Researcher: The target is TIGR02594, a TIGR02594 family protein from an uncultured Caudovirales phage.

Target sequence: MKPQQTHLPNTPELMIQVALGEVGYVEGPKDNETKYGAFTKHNFQPWCGSFLMWCAKKAGVTIPNVVSVIDGMEAFKQLDRLREKPRVGDLAFFNFTKGPIPQHVGLVVEVNQAGVITCVEGNTSSKNQANGGQVEKKPRPTLFVLAYGRPKYTKPATEKVASDANN

Starting binder: SPEEQVRGFLELLEREGFPEPPGISRRDMADFLETMGADVDQYEASDEPAMRRFARVYRRFEREYLLR

Modeller: All structures and outcomes here are computed predictions, and real binding may differ.

Researcher: What happens to the binder with glycine in place of Asp47 and valine in place of Phe54?

Modeller: The mutant underperforms the starting design in silico. It loses a charge from a loop and an aromatic ring from helix 3. Neither sequence has a reliable position on the target, so contacts cannot explain the difference.

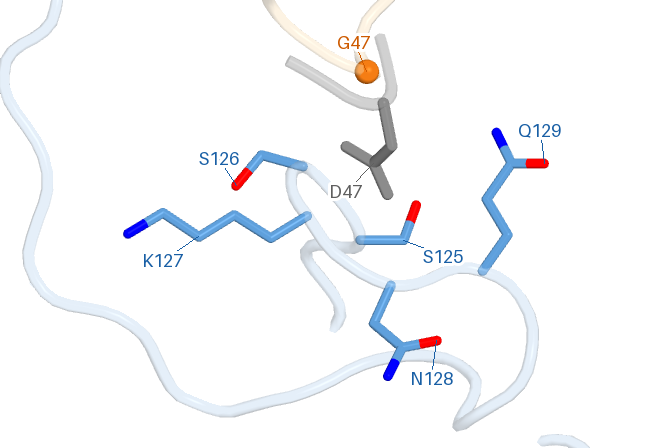
Glycine in place of Asp47 near target Ser125 to Gln129, with the old side chain gray, the new one orange and target residues blue. Here and below, any dashes link polar atoms that lie close in one sampled model; only those that persist from model to model count as bonds in the text.

Researcher: And tryptophan in place of Phe18, with arginine in place of Glu48?

Modeller: The predicted effect is negative. One loop residue grows and another reverses its charge, but the binder's placement remains uncertain.

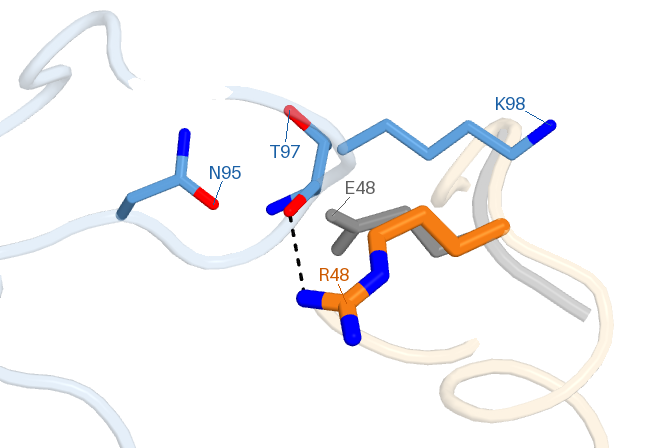
Arginine in place of Glu48 near target Asn95, Thr97 and Lys98, with the binders superposed.

Researcher: What about alanine in place of Pro19 and isoleucine in place of Glu48?

Modeller: This also underperforms in silico. The changes remove a backbone constraint and an acidic group from the loops, with no dependable interface to interpret.

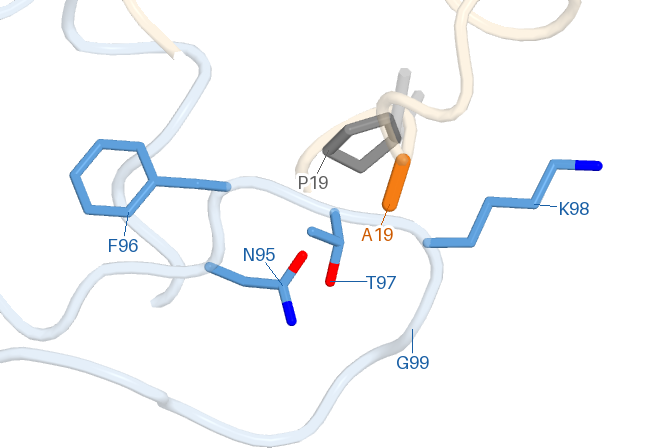
Alanine in place of Pro19 near target Asn95 to Gly99.

Researcher: How about lysine in place of Ser46 and leucine in place of Ala50?

Modeller: The predicted effect is negative. A positive charge in the loop and more hydrophobic bulk on helix 3 leave the binder without a settled site.

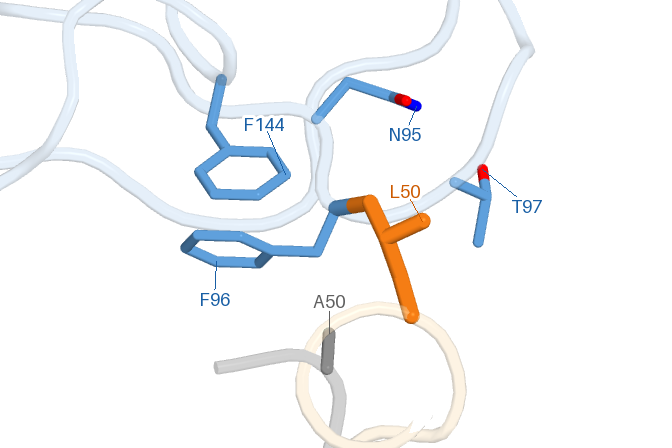
Leucine in place of Ala50 near target Asn95, Phe96, Thr97 and Phe144.

Researcher: Take leucine in place of Asp47 and aspartate in place of Met51.

Modeller: In silico, that underperforms. An acidic group effectively moves from the loop into helix 3, and no trustworthy contacts emerge to explain the result.

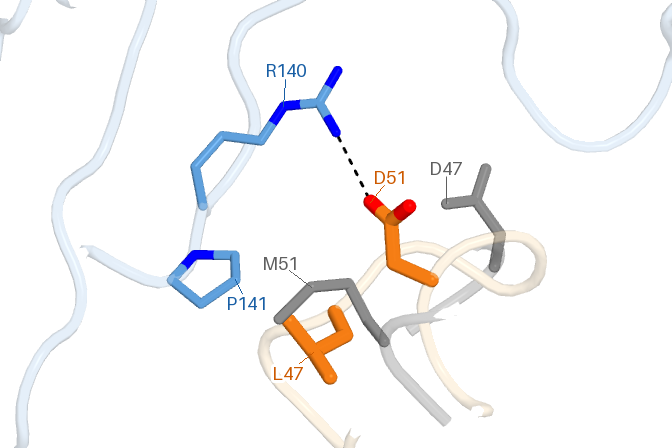
Leucine in place of Asp47 and aspartate in place of Met51 near target Arg140 and Pro141, with the binders superposed.

Researcher: What of glutamine in place of Phe18 and tryptophan in place of Pro19?

Modeller: The predicted effect is negative, so the starting design remains the parent sequence. Shifting the aromatic ring one position along this loop leaves the docking unresolved.

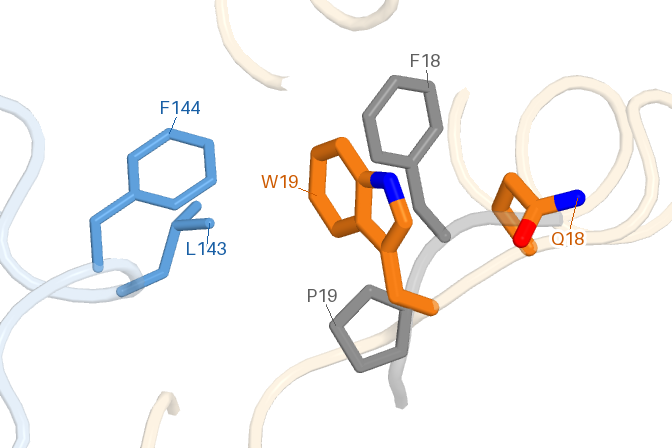
Glutamine in place of Phe18 and tryptophan in place of Pro19 near target Leu143 and Phe144, with the binders superposed.

Researcher: And asparagine in place of Gly23, with tryptophan in place of Tyr43?

Modeller: This mutant outperforms in silico and becomes the parent sequence. The binder now has a credible position. Trp43, on helix 2, rests against the target's Arg140 and Pro141, while Asn23, in a loop, touches target Glu84 and hydrogen-bonds to the backbone of Leu146. A broad indole suits proline and arginine surfaces, and asparagine offers an amide that glycine lacks. Either change could be responsible.

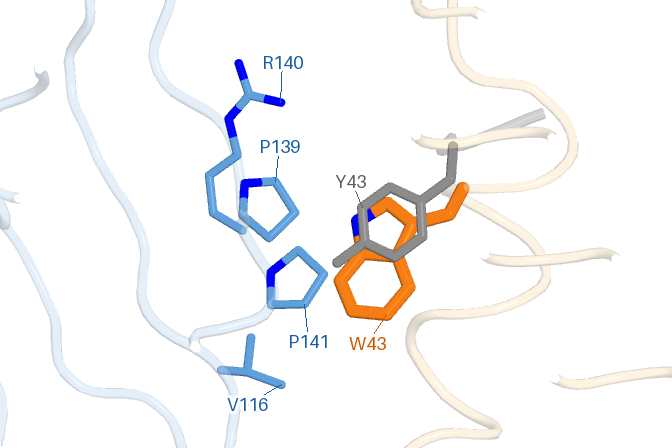
Tryptophan in place of Tyr43 near target Val116, Pro139, Arg140 and Pro141.

Researcher: What about valine in place of Pro19 and aspartate in place of Glu48?

Modeller: The predicted effect is strongly negative, and the placement becomes unreliable. In the parent sequence, Pro19 lies against target Phe96, Thr97 and Phe144, and Glu48 forms salt bridges with target Lys138 and Arg140. Valine may not hold the loop's shape, and the shorter aspartate may not reach those charges.

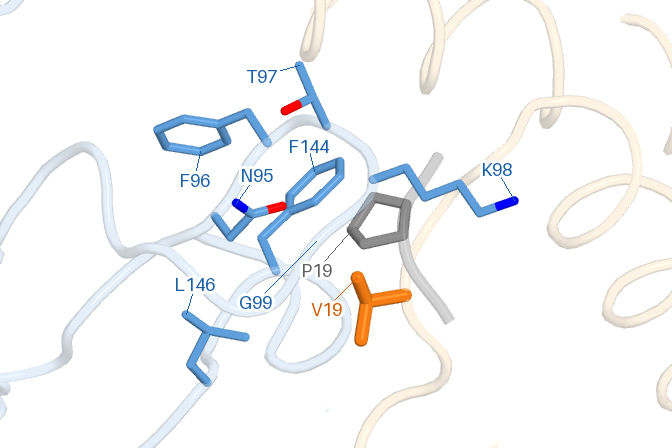
Valine in place of Pro19 near target Phe96, Thr97, Lys98 and Phe144.

Researcher: Consider tyrosine in place of Phe18, glycine in place of Asn23 and arginine in place of Phe32.

Modeller: It underperforms badly in silico, with no clear docking. The parent's Phe18 meets target Phe144, and its Phe32, on helix 2, covers target Gly115, Val116 and Leu143. A hydroxyl and a charge may fit poorly on these nonpolar surfaces, and glycine gives up the amide at 23. The three effects cannot be separated.

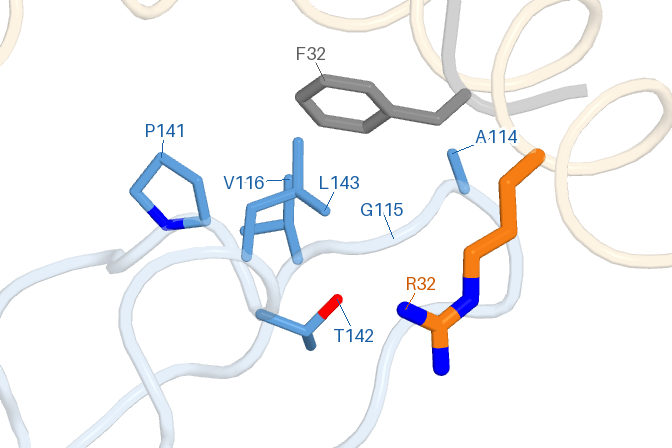
Arginine in place of Phe32 near target Ala114, Gly115, Val116 and Leu143.

Researcher: How do asparagine in place of Pro19 and lysine in place of Asn23 fare?

Modeller: The predicted effect is large and negative, leaving no defined interface. Proline's nonpolar ring against target Phe96 and Phe144 gives way to a polar group. Lysine could in principle pair with target Glu84, but may not reproduce Asn23's hydrogen bond to the target backbone.

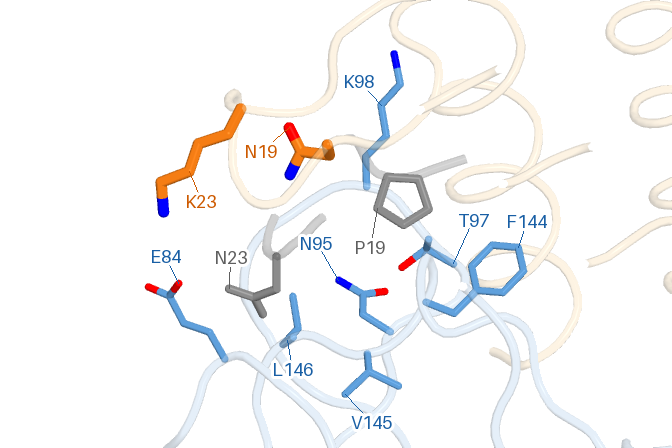
Asparagine in place of Pro19 and lysine in place of Asn23 near target Glu84, Thr97, Phe144 and Leu146, superposed on the parent.

Researcher: And glutamate in place of Phe18, with valine in place of Phe54?

Modeller: That falls far below the parent sequence in silico and has no secure position. Both original rings contact target Phe144, and Phe54 also reaches target Pro141 and Leu143. A charge and a shorter side chain probably cover this hydrophobic patch poorly.

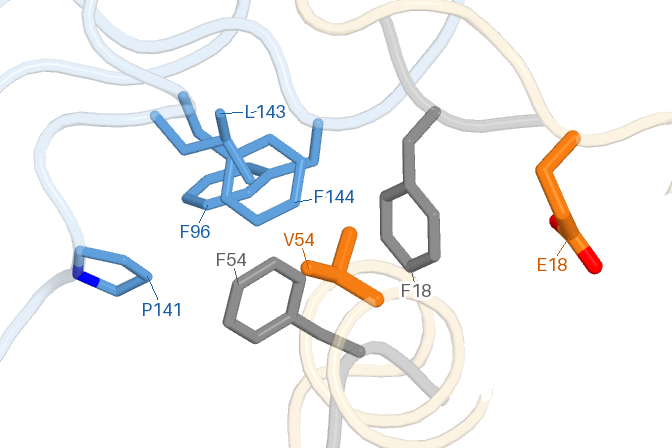
Glutamate in place of Phe18 and valine in place of Phe54 near target Phe96, Pro141, Leu143 and Phe144.

Researcher: What about phenylalanine in place of Trp43 and threonine in place of Phe54?

Modeller: The predicted effect is sharply negative, and the docking is again uncertain. Both parent residues touch target Pro141, and both replacements are smaller, so lost nonpolar coverage is a plausible cause. The parent sequence stays.

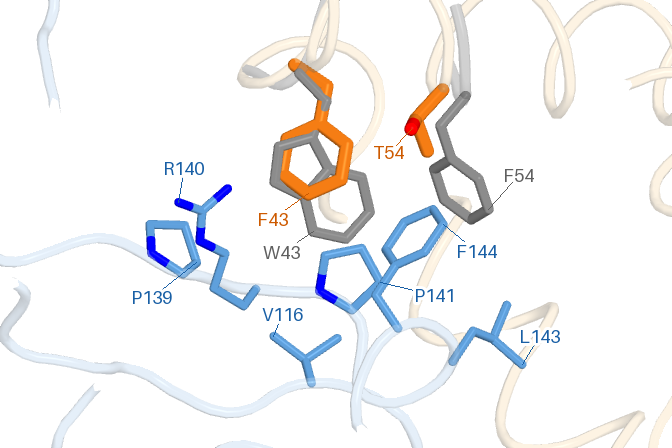
Phenylalanine in place of Trp43 and threonine in place of Phe54 near target Pro139 to Pro141, Leu143 and Phe144, superposed on the parent.

Researcher: Take glutamate in place of Asp31 and phenylalanine in place of Asp39.

Modeller: The predicted effect is positive, and both helix 2 changes carry forward. Asp39 contacts only target Val116, whereas Phe39 spreads across Asn112, Gln113, Val116 and Pro139. A ring plausibly suits that valine and proline better than a carboxylate does. The longer Glu31 rests on target Ala114, which Asp31 only grazes. Binder Trp43 also gains target Pro139, although binder Asp28 loses its salt bridge to target Lys85.

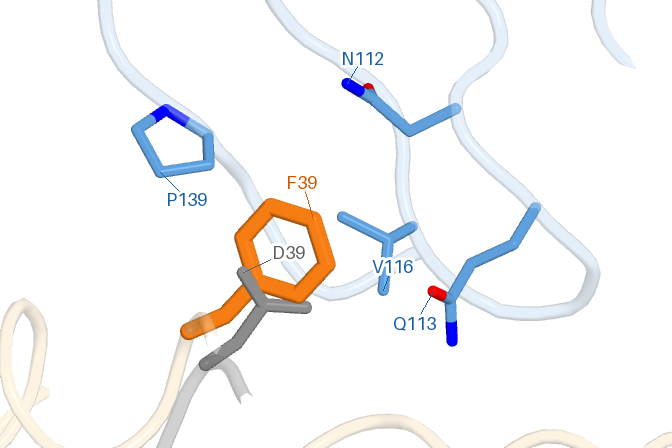
Phenylalanine in place of Asp39 near target Asn112, Gln113, Val116 and Pro139.

Researcher: And lysine in place of Pro22, with serine in place of Asp47?

Modeller: This outperforms in silico and is the new parent sequence, though the contacts do not readily explain why. Pro22 brushes target Leu143 and Val145, while Lys22 has no lasting partner. Asp47 hydrogen-bonds along the target backbone from Ser126 to Gln129, whereas Ser47 bonds to the backbone of Ser125 and touches Ser126. Elsewhere, binder Ala50 gains contact with target Phe96.

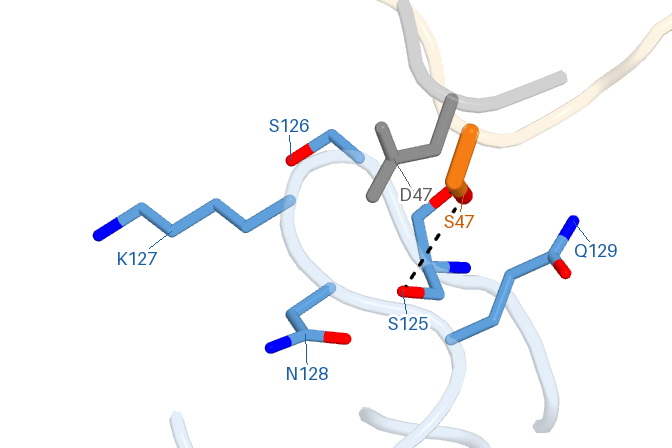
Serine in place of Asp47 near target Ser125 to Gln129.

Researcher: What happens with tyrosine in place of Gly17 and tryptophan in place of Phe39?

Modeller: The mutant underperforms by a wide margin in silico, with no reliable placement. Gly17, in a loop, skims target Thr97 and Lys98, and Phe39 fits against target Gln113, Val116 and Pro139. Tryptophan may crowd that site, or the loop may need glycine's flexibility.

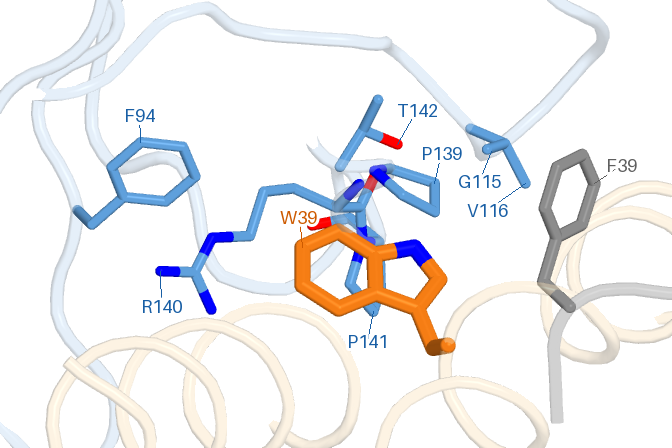
Tryptophan in place of Phe39 near target Gly115, Val116 and Pro139 to Thr142, superposed on the parent.

Researcher: How about aspartate in place of Gly17 and leucine in place of Phe18?

Modeller: The predicted effect is strongly negative, and no credible interface remains. Leucine keeps the nonpolar character of Phe18, which faces target Phe144. Aspartate, like tyrosine, restricts a backbone that may depend on glycine, though this pair alone cannot assign the loss.

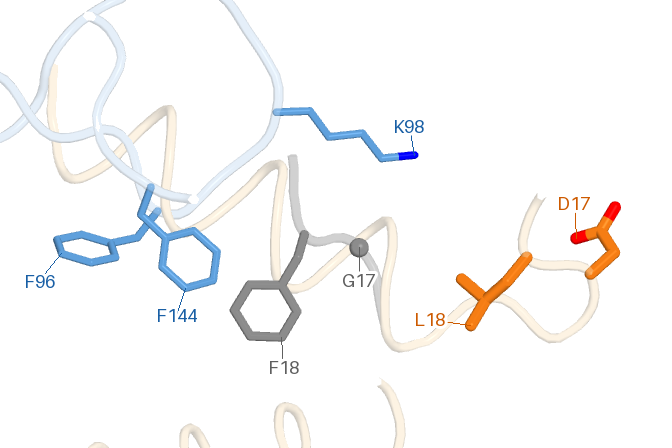
Aspartate in place of Gly17 and leucine in place of Phe18 near target Phe96, Lys98 and Phe144, superposed on the parent.

Researcher: Consider leucine in place of Ile24, glutamate in place of Asp28 and alanine in place of Ser47.

Modeller: Together they outperform in silico, and all three carry forward. On helix 2, Glu28 keeps the contact with target Ala114 and restores the salt bridge to Lys85, probably through its longer reach. Leu24, in a loop, meets target Gly115, while Ile24 only grazes Thr142 and Leu143. Ala47 gives up serine's hydrogen bond and leans on target Lys127. Binder Asn23 also gains hydrogen bonds to the backbone of target Glu84 and, through its own backbone, to Lys85.

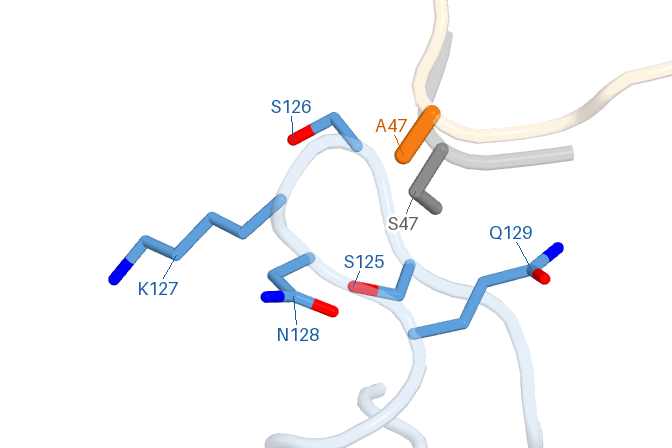
Alanine in place of Ser47 near target Ser125 to Gln129.

Researcher: And tryptophan in place of Phe39, with tyrosine in place of Ala50?

Modeller: The predicted effect is heavily negative, with the binder's position in doubt. The parent's Phe39 sits against target Asn112, Val116 and Pro139, and its Ala50 against target Phe96. Both replacements may be too bulky. Tryptophan at 39 accompanies a large drop twice, which suggests a size limit without isolating it.

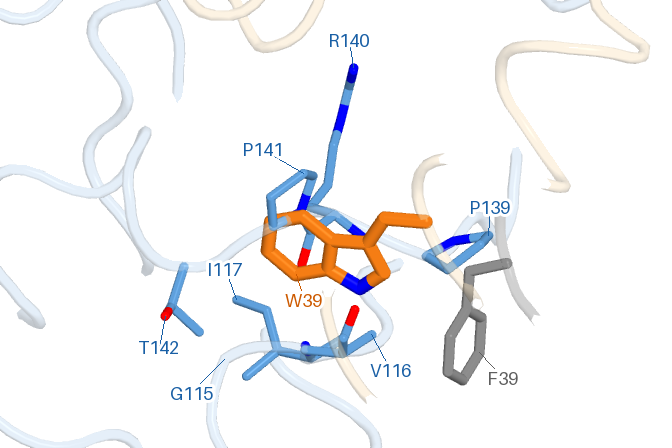
Tryptophan in place of Phe39 near target Gly115, Val116, Ile117 and Pro139, superposed on the parent.

Researcher: What about leucine in place of Phe18 and methionine in place of Phe32?

Modeller: It outperforms in silico, and both changes are kept. Leu18 retains the contact with target Phe144, so the earlier drop with leucine here more likely reflects the aspartate at 17. Met32 still touches target Ala114 and Gly115 but no longer Val116, and binder Leu24 loses target Gly115. Flexible methionine may fit more easily, but the contacts offer no clear reason for the gain.

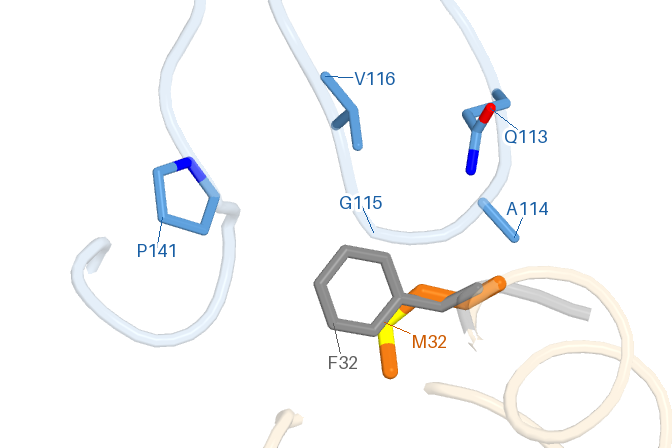
Methionine in place of Phe32 near target Gln113 to Val116 and Pro141.

Researcher: Which design is best overall?

Modeller: That mutant, which far outperforms the starting design in silico and has a confidently predicted interface.

Final binder: SPEEQVRGFLELLEREGLPEPKNLSRREMAEMLETMGAFVDQWEASAEPAMRRFARVYRRFEREYLLR

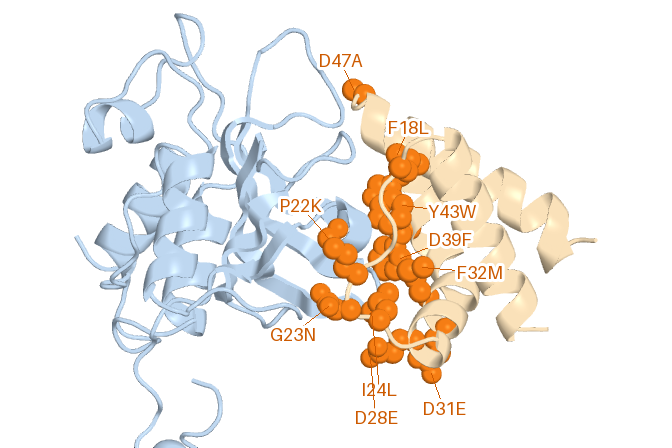
The whole final complex, with the target pale blue, the binder pale orange and side chains that differ from the start as orange spheres.

Researcher: What does this target want from a binder?

Modeller: The predictions favor nonpolar coverage of the target's Phe96, Pro141, Leu143 and Phe144, shared among binder Leu13, Leu18, Pro19, Pro21, Ala50, Met51 and Phe54. Beside that patch, they favor aromatic rings on helix 2: Phe39 against target Val116 and Pro139, and Trp43 against Val116 and Pro139 to Pro141. Binder Met32 covers target Ala114 and Gly115.

Around this core, binder glutamates meet the target's positive charges: Glu14 with Lys98, Glu28 with Lys85, and Glu48 with Lys138 and Arg140. Binder Asn23 hydrogen-bonds to the backbone of target Glu84, and Thr35 to target Gln113. A small alanine suffices at binder position 47, whose backbone bonds to that of target Ser126.

The predictions disfavor mutants that replace binder Gly17, Pro19, Asn23 or Glu48, shrink Trp43 or Phe54, enlarge Phe39 or Ala50, or put a charge at 18 or 32. Since every mutant combines changes, these preferences are inferences about each position.